Client: What surface does this nanobody cover on its target, coiled-coil-helix-coiled-coil-helix domain-containing protein 7 from Pancrustacea?

The target sequence is: MPRNQNAEQDNPCLKEQELSFKCLNKNNFDRDKCEIYFANYNNCKEFWNKVKTERRAKGIAPYLPPLEERDGIKAEYMKGKPQQS

The starting nanobody is: QVQLQESGGGLVQAGGSLRLSCTTSGRTSSIHVMSWFRQAPGEEREFVGAIVLRIDITYYADSVKGRFTISRDNAKNTFYLQMNSLKTEDTAVYYCAASRGLIFIDRPGNYDYWGQGTQVTVSS

Modelled complex:
Amino acid sequence: MPRNQNAEQDNPCLKEQELSFKCLNKNNFDRDKCEIYFANYNNCKEFWNKVKTERRAKGIAPYLPPLEERDGIKAEYMKGKPQQS
Amino acid sequence: QVQLQESGGGLVQAGGSLRLSCTTSGRTSSIHVMSWFRQAPGEEREFVGAIVLRIDITYYADSVKGRFTISRDNAKNTFYLQMNSLKTEDTAVYYCAASRGLIFIDRPGNYDYWGQGTQVTVSS
């Protein structure tokens, strides 16, 4: 799927959404085989909704961070992520 | 655990091609994503591309789209980065990485396992 910068500006979870659709297409729309991609997409949406809510509470517009800031915000999230073993 | 070993780095002239390999071993059944990152001196690790193994879907950084291709050979437990039309700004240490997670696959923090890196130098 080609990258679309306008779509990324409005949807910070575009890659996660695409993974879900690609899984469904590859598996003849068998949703049970794609559960981890749906969960991943939901987790991504919850993360960015939390970021928007915090920015709104502080009066920082735009509430959805611009593209340039998103990598740093994701990097901070990854530092707090529990280690897997 | 999972072990990763890169190979295939070297010196190449601008416009040339090089193919990197990453051999995997250990308990790989829980790995969902394999990726390539690169790091030039004094810079942070930069995402190059990834493959989501279960659905065989690839993603690439904009700076390498159309020039780099990720592929794999499951029989050899090896995953490749074919680099064409190389530029001097592609000079870096290239790392393969593996993750059990899918969130933010372009961030180094997603990846649990890393190789030691292989140097790629593109001369003008």

Consultant: It covers a mostly helical surface, mixing nonpolar and charged side chains, mainly with its CDR2 and CDR3 loops. All structures and binding outcomes here are computed predictions, not measurements. Numbering runs sequentially along each chain, without an antibody scheme.

Client: What does Asp112Gln do in CDR3?

Consultant: It is expected to make little difference, so the starting design stays. Aspartate only grazes the target's Gln84, while glutamine rests against Gln83 and Gln84, to no evident benefit.

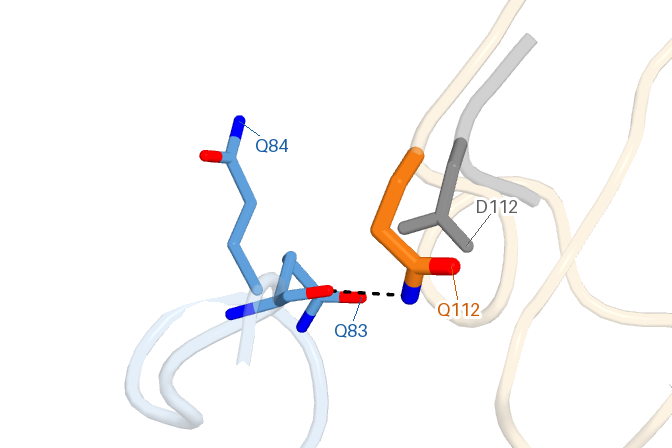
Asp112Gln beside target Gln83 and Gln84, with the old side chain gray, the new one orange and target residues blue. Dashes in these pictures mark polar contacts in a single prediction; the discussion ignores those that don't recur across predictions.

Client: And Arg107Ile, in the same loop?

Consultant: This change is expected to help, giving the best design so far. Arginine lies against target Asp71 and Lys74, forming a salt bridge with Asp71. Isoleucine gives up the bridge but keeps both neighbors and reaches Ala75 and Met78. The binder's Ile103 and Phe104 also meet that methionine. A nonpolar side chain seems to suit this patch.

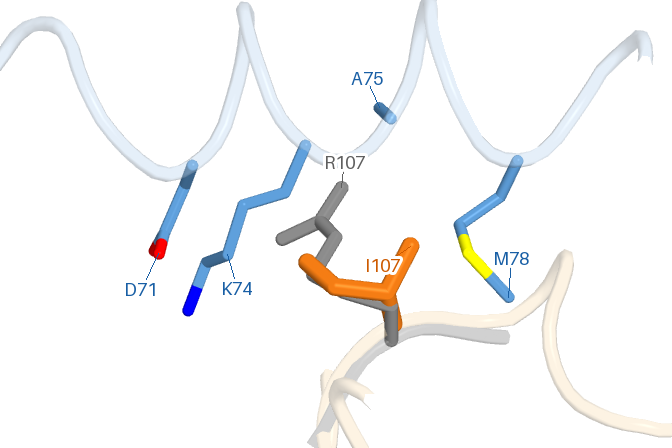
Arg107Ile with target Asp71, Lys74, Ala75 and Met78.

Client: How about His32Lys + Arg54Glu?

Consultant: The pair is expected to help, and both carry forward. In CDR1, lysine settles against target Ile36, which histidine only brushes. In CDR2, glutamate hydrogen-bonds to target Tyr37, where arginine makes scant contact. Either change could be responsible.

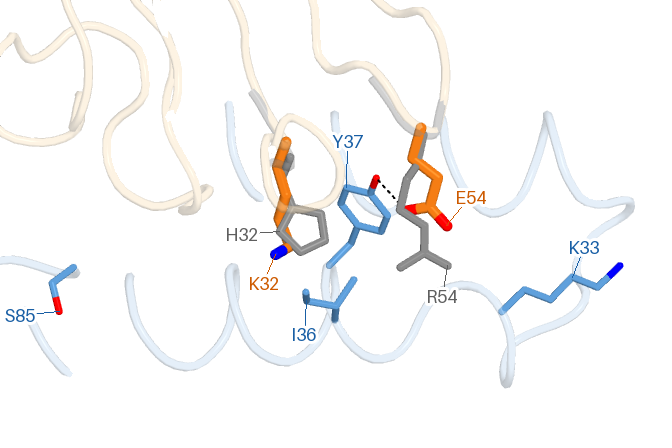
His32Lys + Arg54Glu near target Lys33, Ile36, Tyr37 and Ser85.

Client: What happens with Lys32Phe?

Consultant: It is expected to hurt, so lysine stays. Both side chains touch target Ile36, and the contacts don't explain the difference.

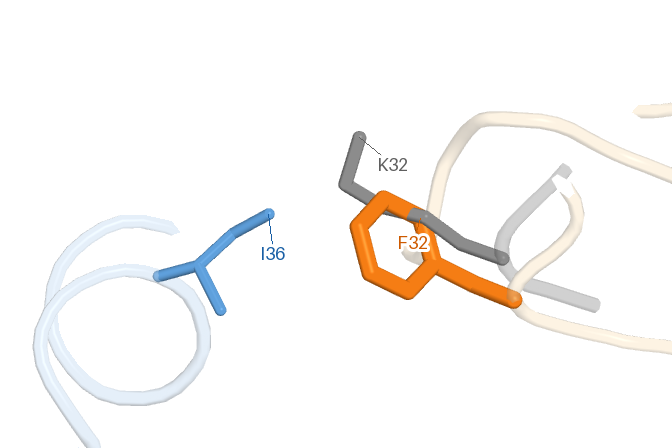
Lys32Phe beside target Ile36.

Client: What about Ile55Val in CDR2?

Consultant: Predicted binding is about the same, and isoleucine stays. The shorter valine keeps target Cys23 and Tyr37 but loses Lys26, suggesting that this particular contact matters little.

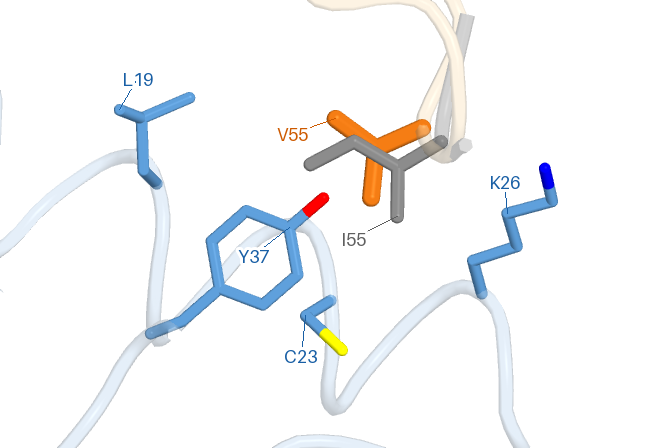
Ile55Val with target Leu19, Cys23, Lys26 and Tyr37.

Client: And Tyr59Met, further along CDR2?

Consultant: That looks neutral and isn't kept. Tyrosine touches target Lys15 and Leu19 and hydrogen-bonds to the Lys15 backbone. Methionine loses the bond but adds contact with Glu18, while neighboring binder residues gain backbone hydrogen bonds. The binder's Asp62 also comes near the like-charged target Glu8, so gains and losses may cancel.

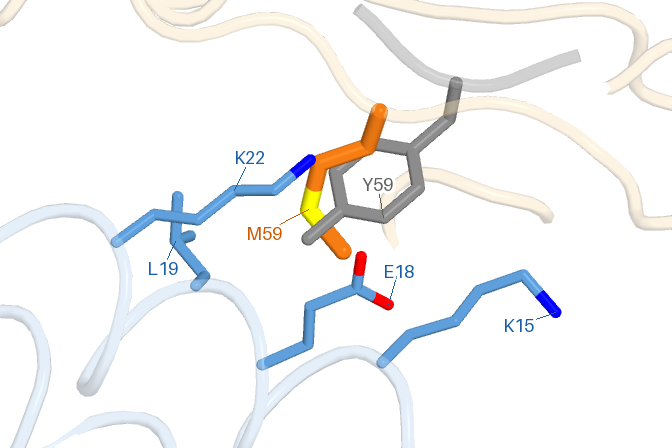
Tyr59Met with target Lys15, Glu18, Leu19 and Lys22.

Client: How does Tyr59Trp + Ile107Lys fare?

Consultant: Together they are expected to hurt, and neither is kept. Tryptophan still touches target Lys15 and Leu19 but lacks tyrosine's hydrogen bond. Lysine forms a salt bridge with target Asp71 while losing Ala75 and Met78. That fits a nonpolar preference at binder position 107, though this mutant can't apportion the blame.

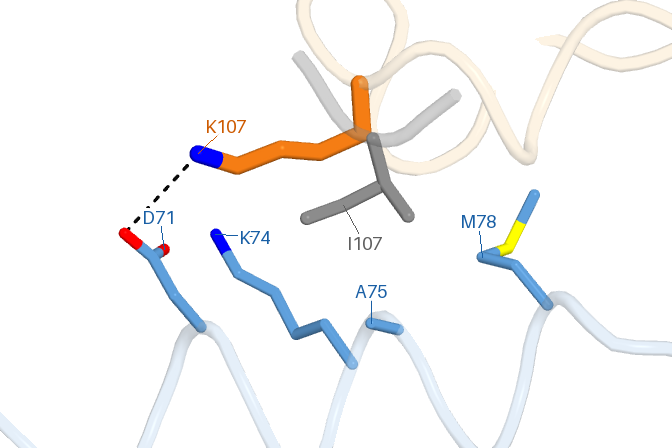
Ile107Lys with target Asp71, Lys74, Ala75 and Met78.

Client: What of Arg100Tyr + Phe104Tyr, both in CDR3?

Consultant: They are expected to hurt badly and are dropped. At 100, tyrosine leans on target Gln84, which arginine hardly reaches. At 104, the ring loses target Phe47, meets Glu16 and Cys44, and hydrogen-bonds to Trp48. The binder's Tyr59 also loses its hydrogen bond. The added hydroxyl at 104 may unsettle a snug aromatic fit, but that change isn't isolated.

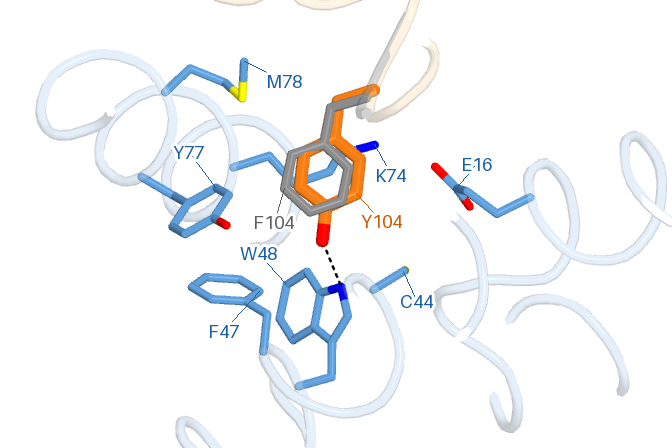
Phe104Tyr among target Glu16, Cys44, Phe47, Trp48, Lys74, Tyr77 and Met78.

Client: What does Ile55Gln do?

Consultant: It is expected to help, and this mutant becomes the best design so far. Isoleucine sits against target Cys23, Lys26 and Tyr37. Glutamine keeps Cys23, reaches Lys33, hydrogen-bonds to Asn27 and makes a backbone hydrogen bond with Lys26. Nearby contacts rearrange, with the binder's Glu54 now resting on target Ile36. A longer side chain with an amide tip probably suits this polar edge.

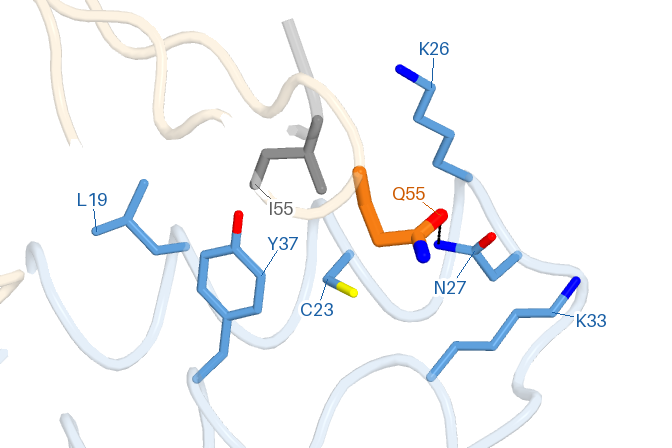
Ile55Gln with target Cys23, Lys26, Asn27, Lys33 and Tyr37.

Client: And Leu102Gln in CDR3?

Consultant: Here glutamine is expected to hurt severely, so leucine stays. Leucine nestles against target Ile36, Tyr37 and Asn40. Glutamine makes a backbone hydrogen bond to Asn40 but loses Tyr37, and the binder's Ile103 leaves target Met78. An amide is probably a poor substitute for hydrocarbon against this largely nonpolar patch.

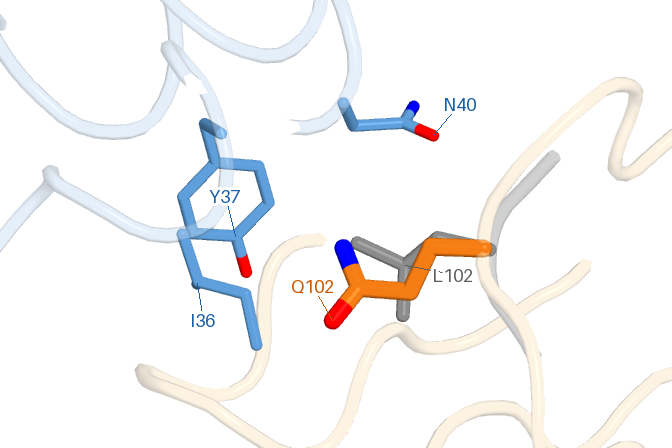
Leu102Gln with target Ile36, Tyr37 and Asn40.

Client: How about Gly101Ser + Ile107Val?

Consultant: No real shift is expected, and neither carries forward. Serine loses glycine's backbone hydrogen bond to target Gln84. Valine keeps target Lys74 but not Asp71 or Ala75. Nonpolar character may matter more than reach at binder position 107.

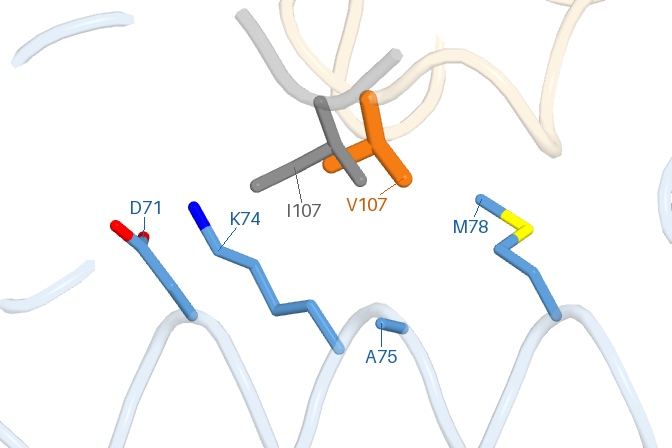
Ile107Val with target Asp71, Lys74, Ala75 and Met78.

Client: And Gly101Asn alone?

Consultant: The prediction is again about level, so glycine stays. Asparagine trades the backbone bond with target Gln84 for a hydrogen bond to Lys81, apparently an even exchange along the target's tail.

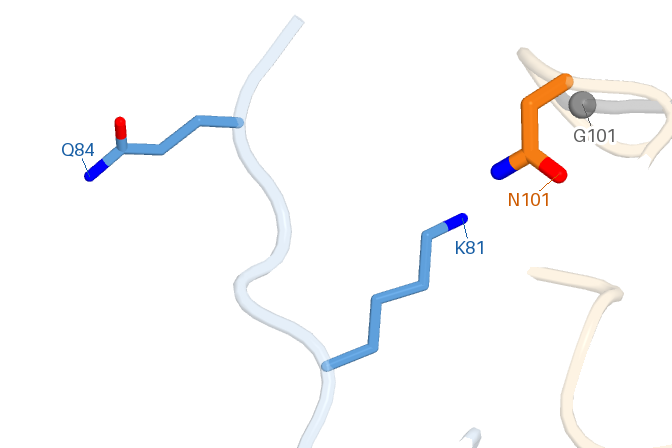
Gly101Asn with target Lys81 and Gln84.

Client: What comes of Ile57Asp + Ile105Val?

Consultant: This combination is expected to hurt greatly and is set aside. In CDR2, Ile57 fits against target Lys22, Cys23, Lys26 and Tyr37. Aspartate forms a salt bridge with Lys26 and a hydrogen bond to Tyr37, but loses Lys22 and Cys23. In CDR3, shortening Ile105 removes its contact with target Leu19. The new polar bonds seem not to repay the packing lost across the two sites.

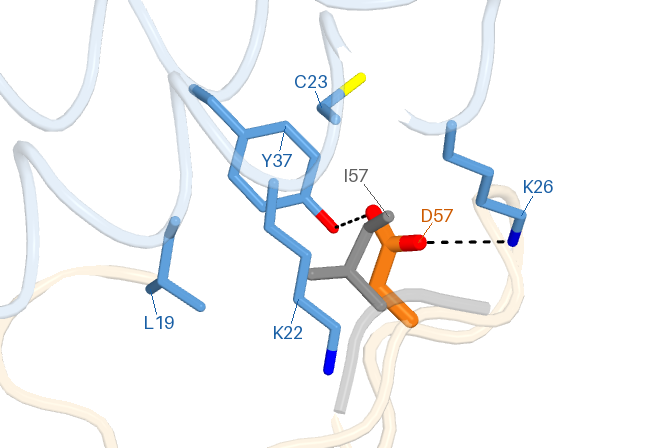
Ile57Asp with target Leu19, Lys22, Cys23, Lys26 and Tyr37.

Client: What about Gln55Val + Ile103Leu?

Consultant: These changes are expected to hurt, so the best design so far stands. Valine retains only target Cys23, giving up glutamine's hydrogen bonds. In CDR3, leucine keeps target Cys44 and the backbone bond to Asn40 but loses Asn43 and Met78. Either loss could contribute.

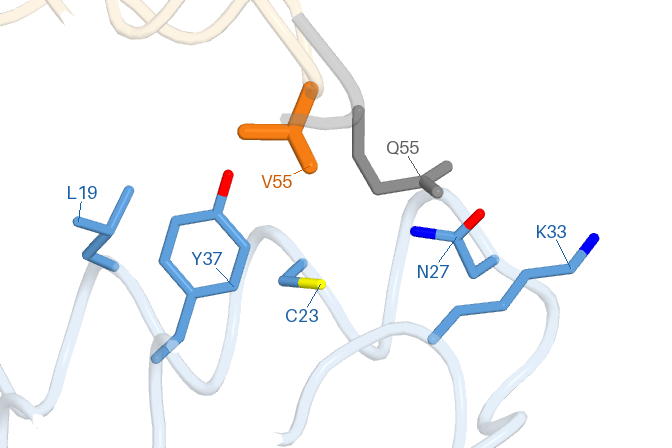
Gln55Val with target Leu19, Cys23, Asn27, Lys33 and Tyr37.

Client: And Gly109Ser in CDR3?

Consultant: Expected binding hardly moves, and glycine remains. Glycine skims target Met78, whereas serine hydrogen-bonds to the Ala75 backbone. That bond may merely replace one with water.

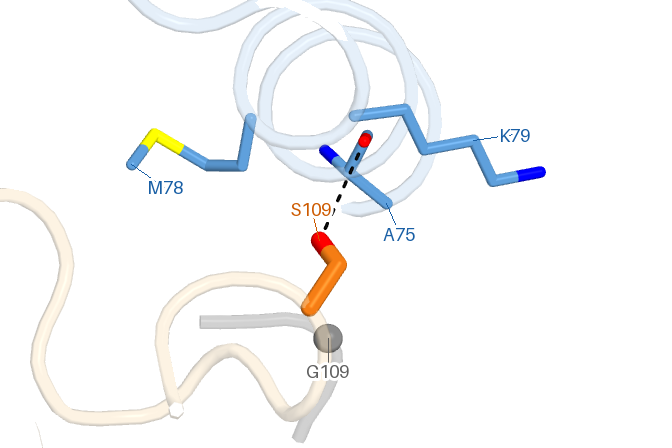
Gly109Ser with target Ala75, Met78 and Lys79.

Client: How does Ile57Thr fare?

Consultant: Threonine is expected to hurt and isn't adopted. It keeps target Lys22 and picks up Leu19, but loses Cys23, Lys26 and Tyr37 as neighboring contacts shift. Though branched like isoleucine, it is probably too small or polar for this space.

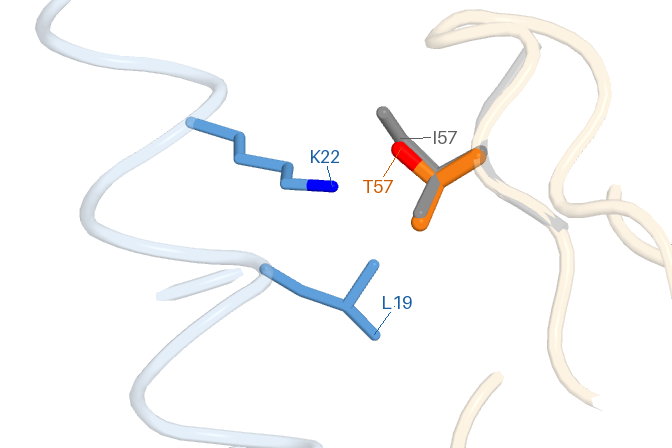
Ile57Thr with target Leu19 and Lys22, the old binder overlaid on the new pose.

Client: What about Phe104Val + Ile107Arg?

Consultant: The pair is expected to hurt a great deal, and both are discarded. Beforehand, Phe104 touches target Phe47, Lys74 and Tyr77, and Ile107 touches target Asp71, Lys74 and Ala75. The mutant can't be placed reliably, so its contacts are unknown. Removing the ring and restoring the charge may both contribute.

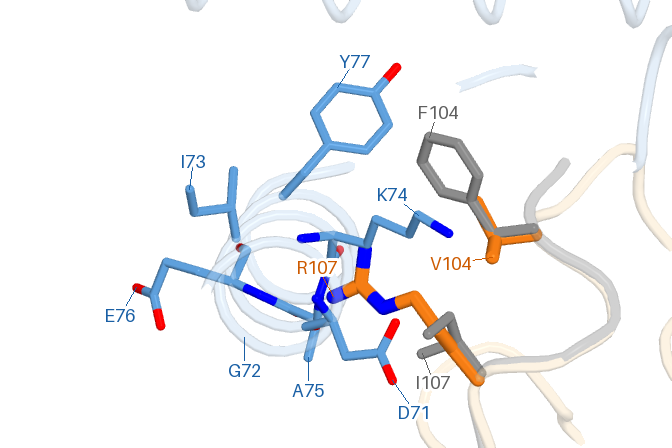
Phe104Val + Ile107Arg overlaid on the earlier design's pose, near target Asp71, Lys74, Ala75 and Tyr77.

Client: And Ile57Gly?

Consultant: Removing that side chain is expected to hurt sharply, so isoleucine stays. Its contacts with target Lys22, Cys23, Lys26 and Tyr37 vanish, and the binder's Gln55 loses its hydrogen bond to target Asn27. Glycine probably leaves a gap and loosens the loop.

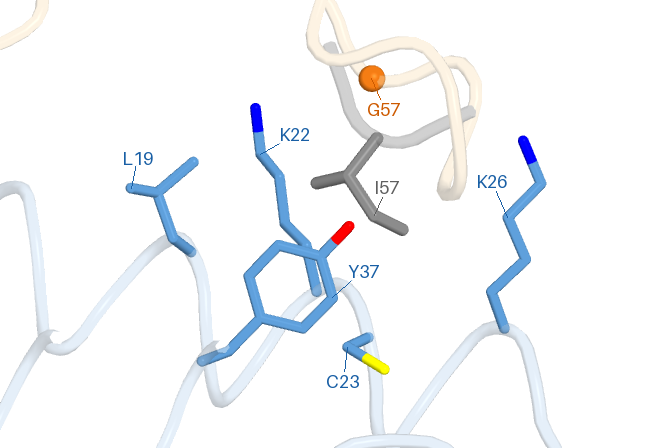
Ile57Gly with target Leu19, Lys22, Cys23, Lys26 and Tyr37.

Client: Which design comes out best overall?

Consultant: The one carrying His32Lys + Arg54Glu + Ile55Gln + Arg107Ile. It is predicted to bind far better than the start, with a confidently modelled interface.

Its sequence is: QVQLQESGGGLVQAGGSLRLSCTTSGRTSSIKVMSWFRQAPGEEREFVGAIVLEQDITYYADSVKGRFTISRDNAKNTFYLQMNSLKTEDTAVYYCAASRGLIFIDIPGNYDYWGQGTQVTVSS

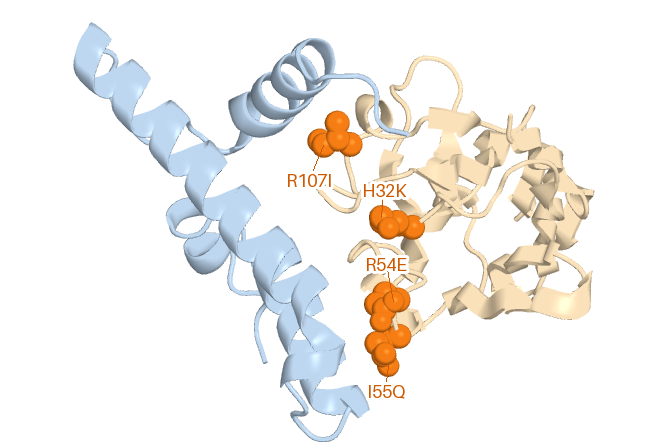
The whole final complex, target pale blue and binder pale orange, with side chains that differ from the start as orange spheres.

Client: So what does this target want from a binder?

Consultant: The predictions favor nonpolar packing with a polar rim. The clearest cases are the binder's Ile57, against target Lys22, Cys23, Lys26 and Tyr37, and Leu102, against target Ile36, Tyr37 and Asn40. Binder Phe104, beside target Phe47 and Tyr77, and Ile103, beside target Asn43 and Cys44, also look worth keeping, though that evidence comes from paired changes.

They also favor a branched nonpolar residue at binder position 107, glutamine at 55 to reach target Asn27, and the binder's Lys32 and Glu54 taken together. Extra contacts with the target's tail bring no clear gain. The things to avoid are phenylalanine at 32, a small or polar residue at 57, a polar one at 102, and giving up nonpolar packing for a salt bridge.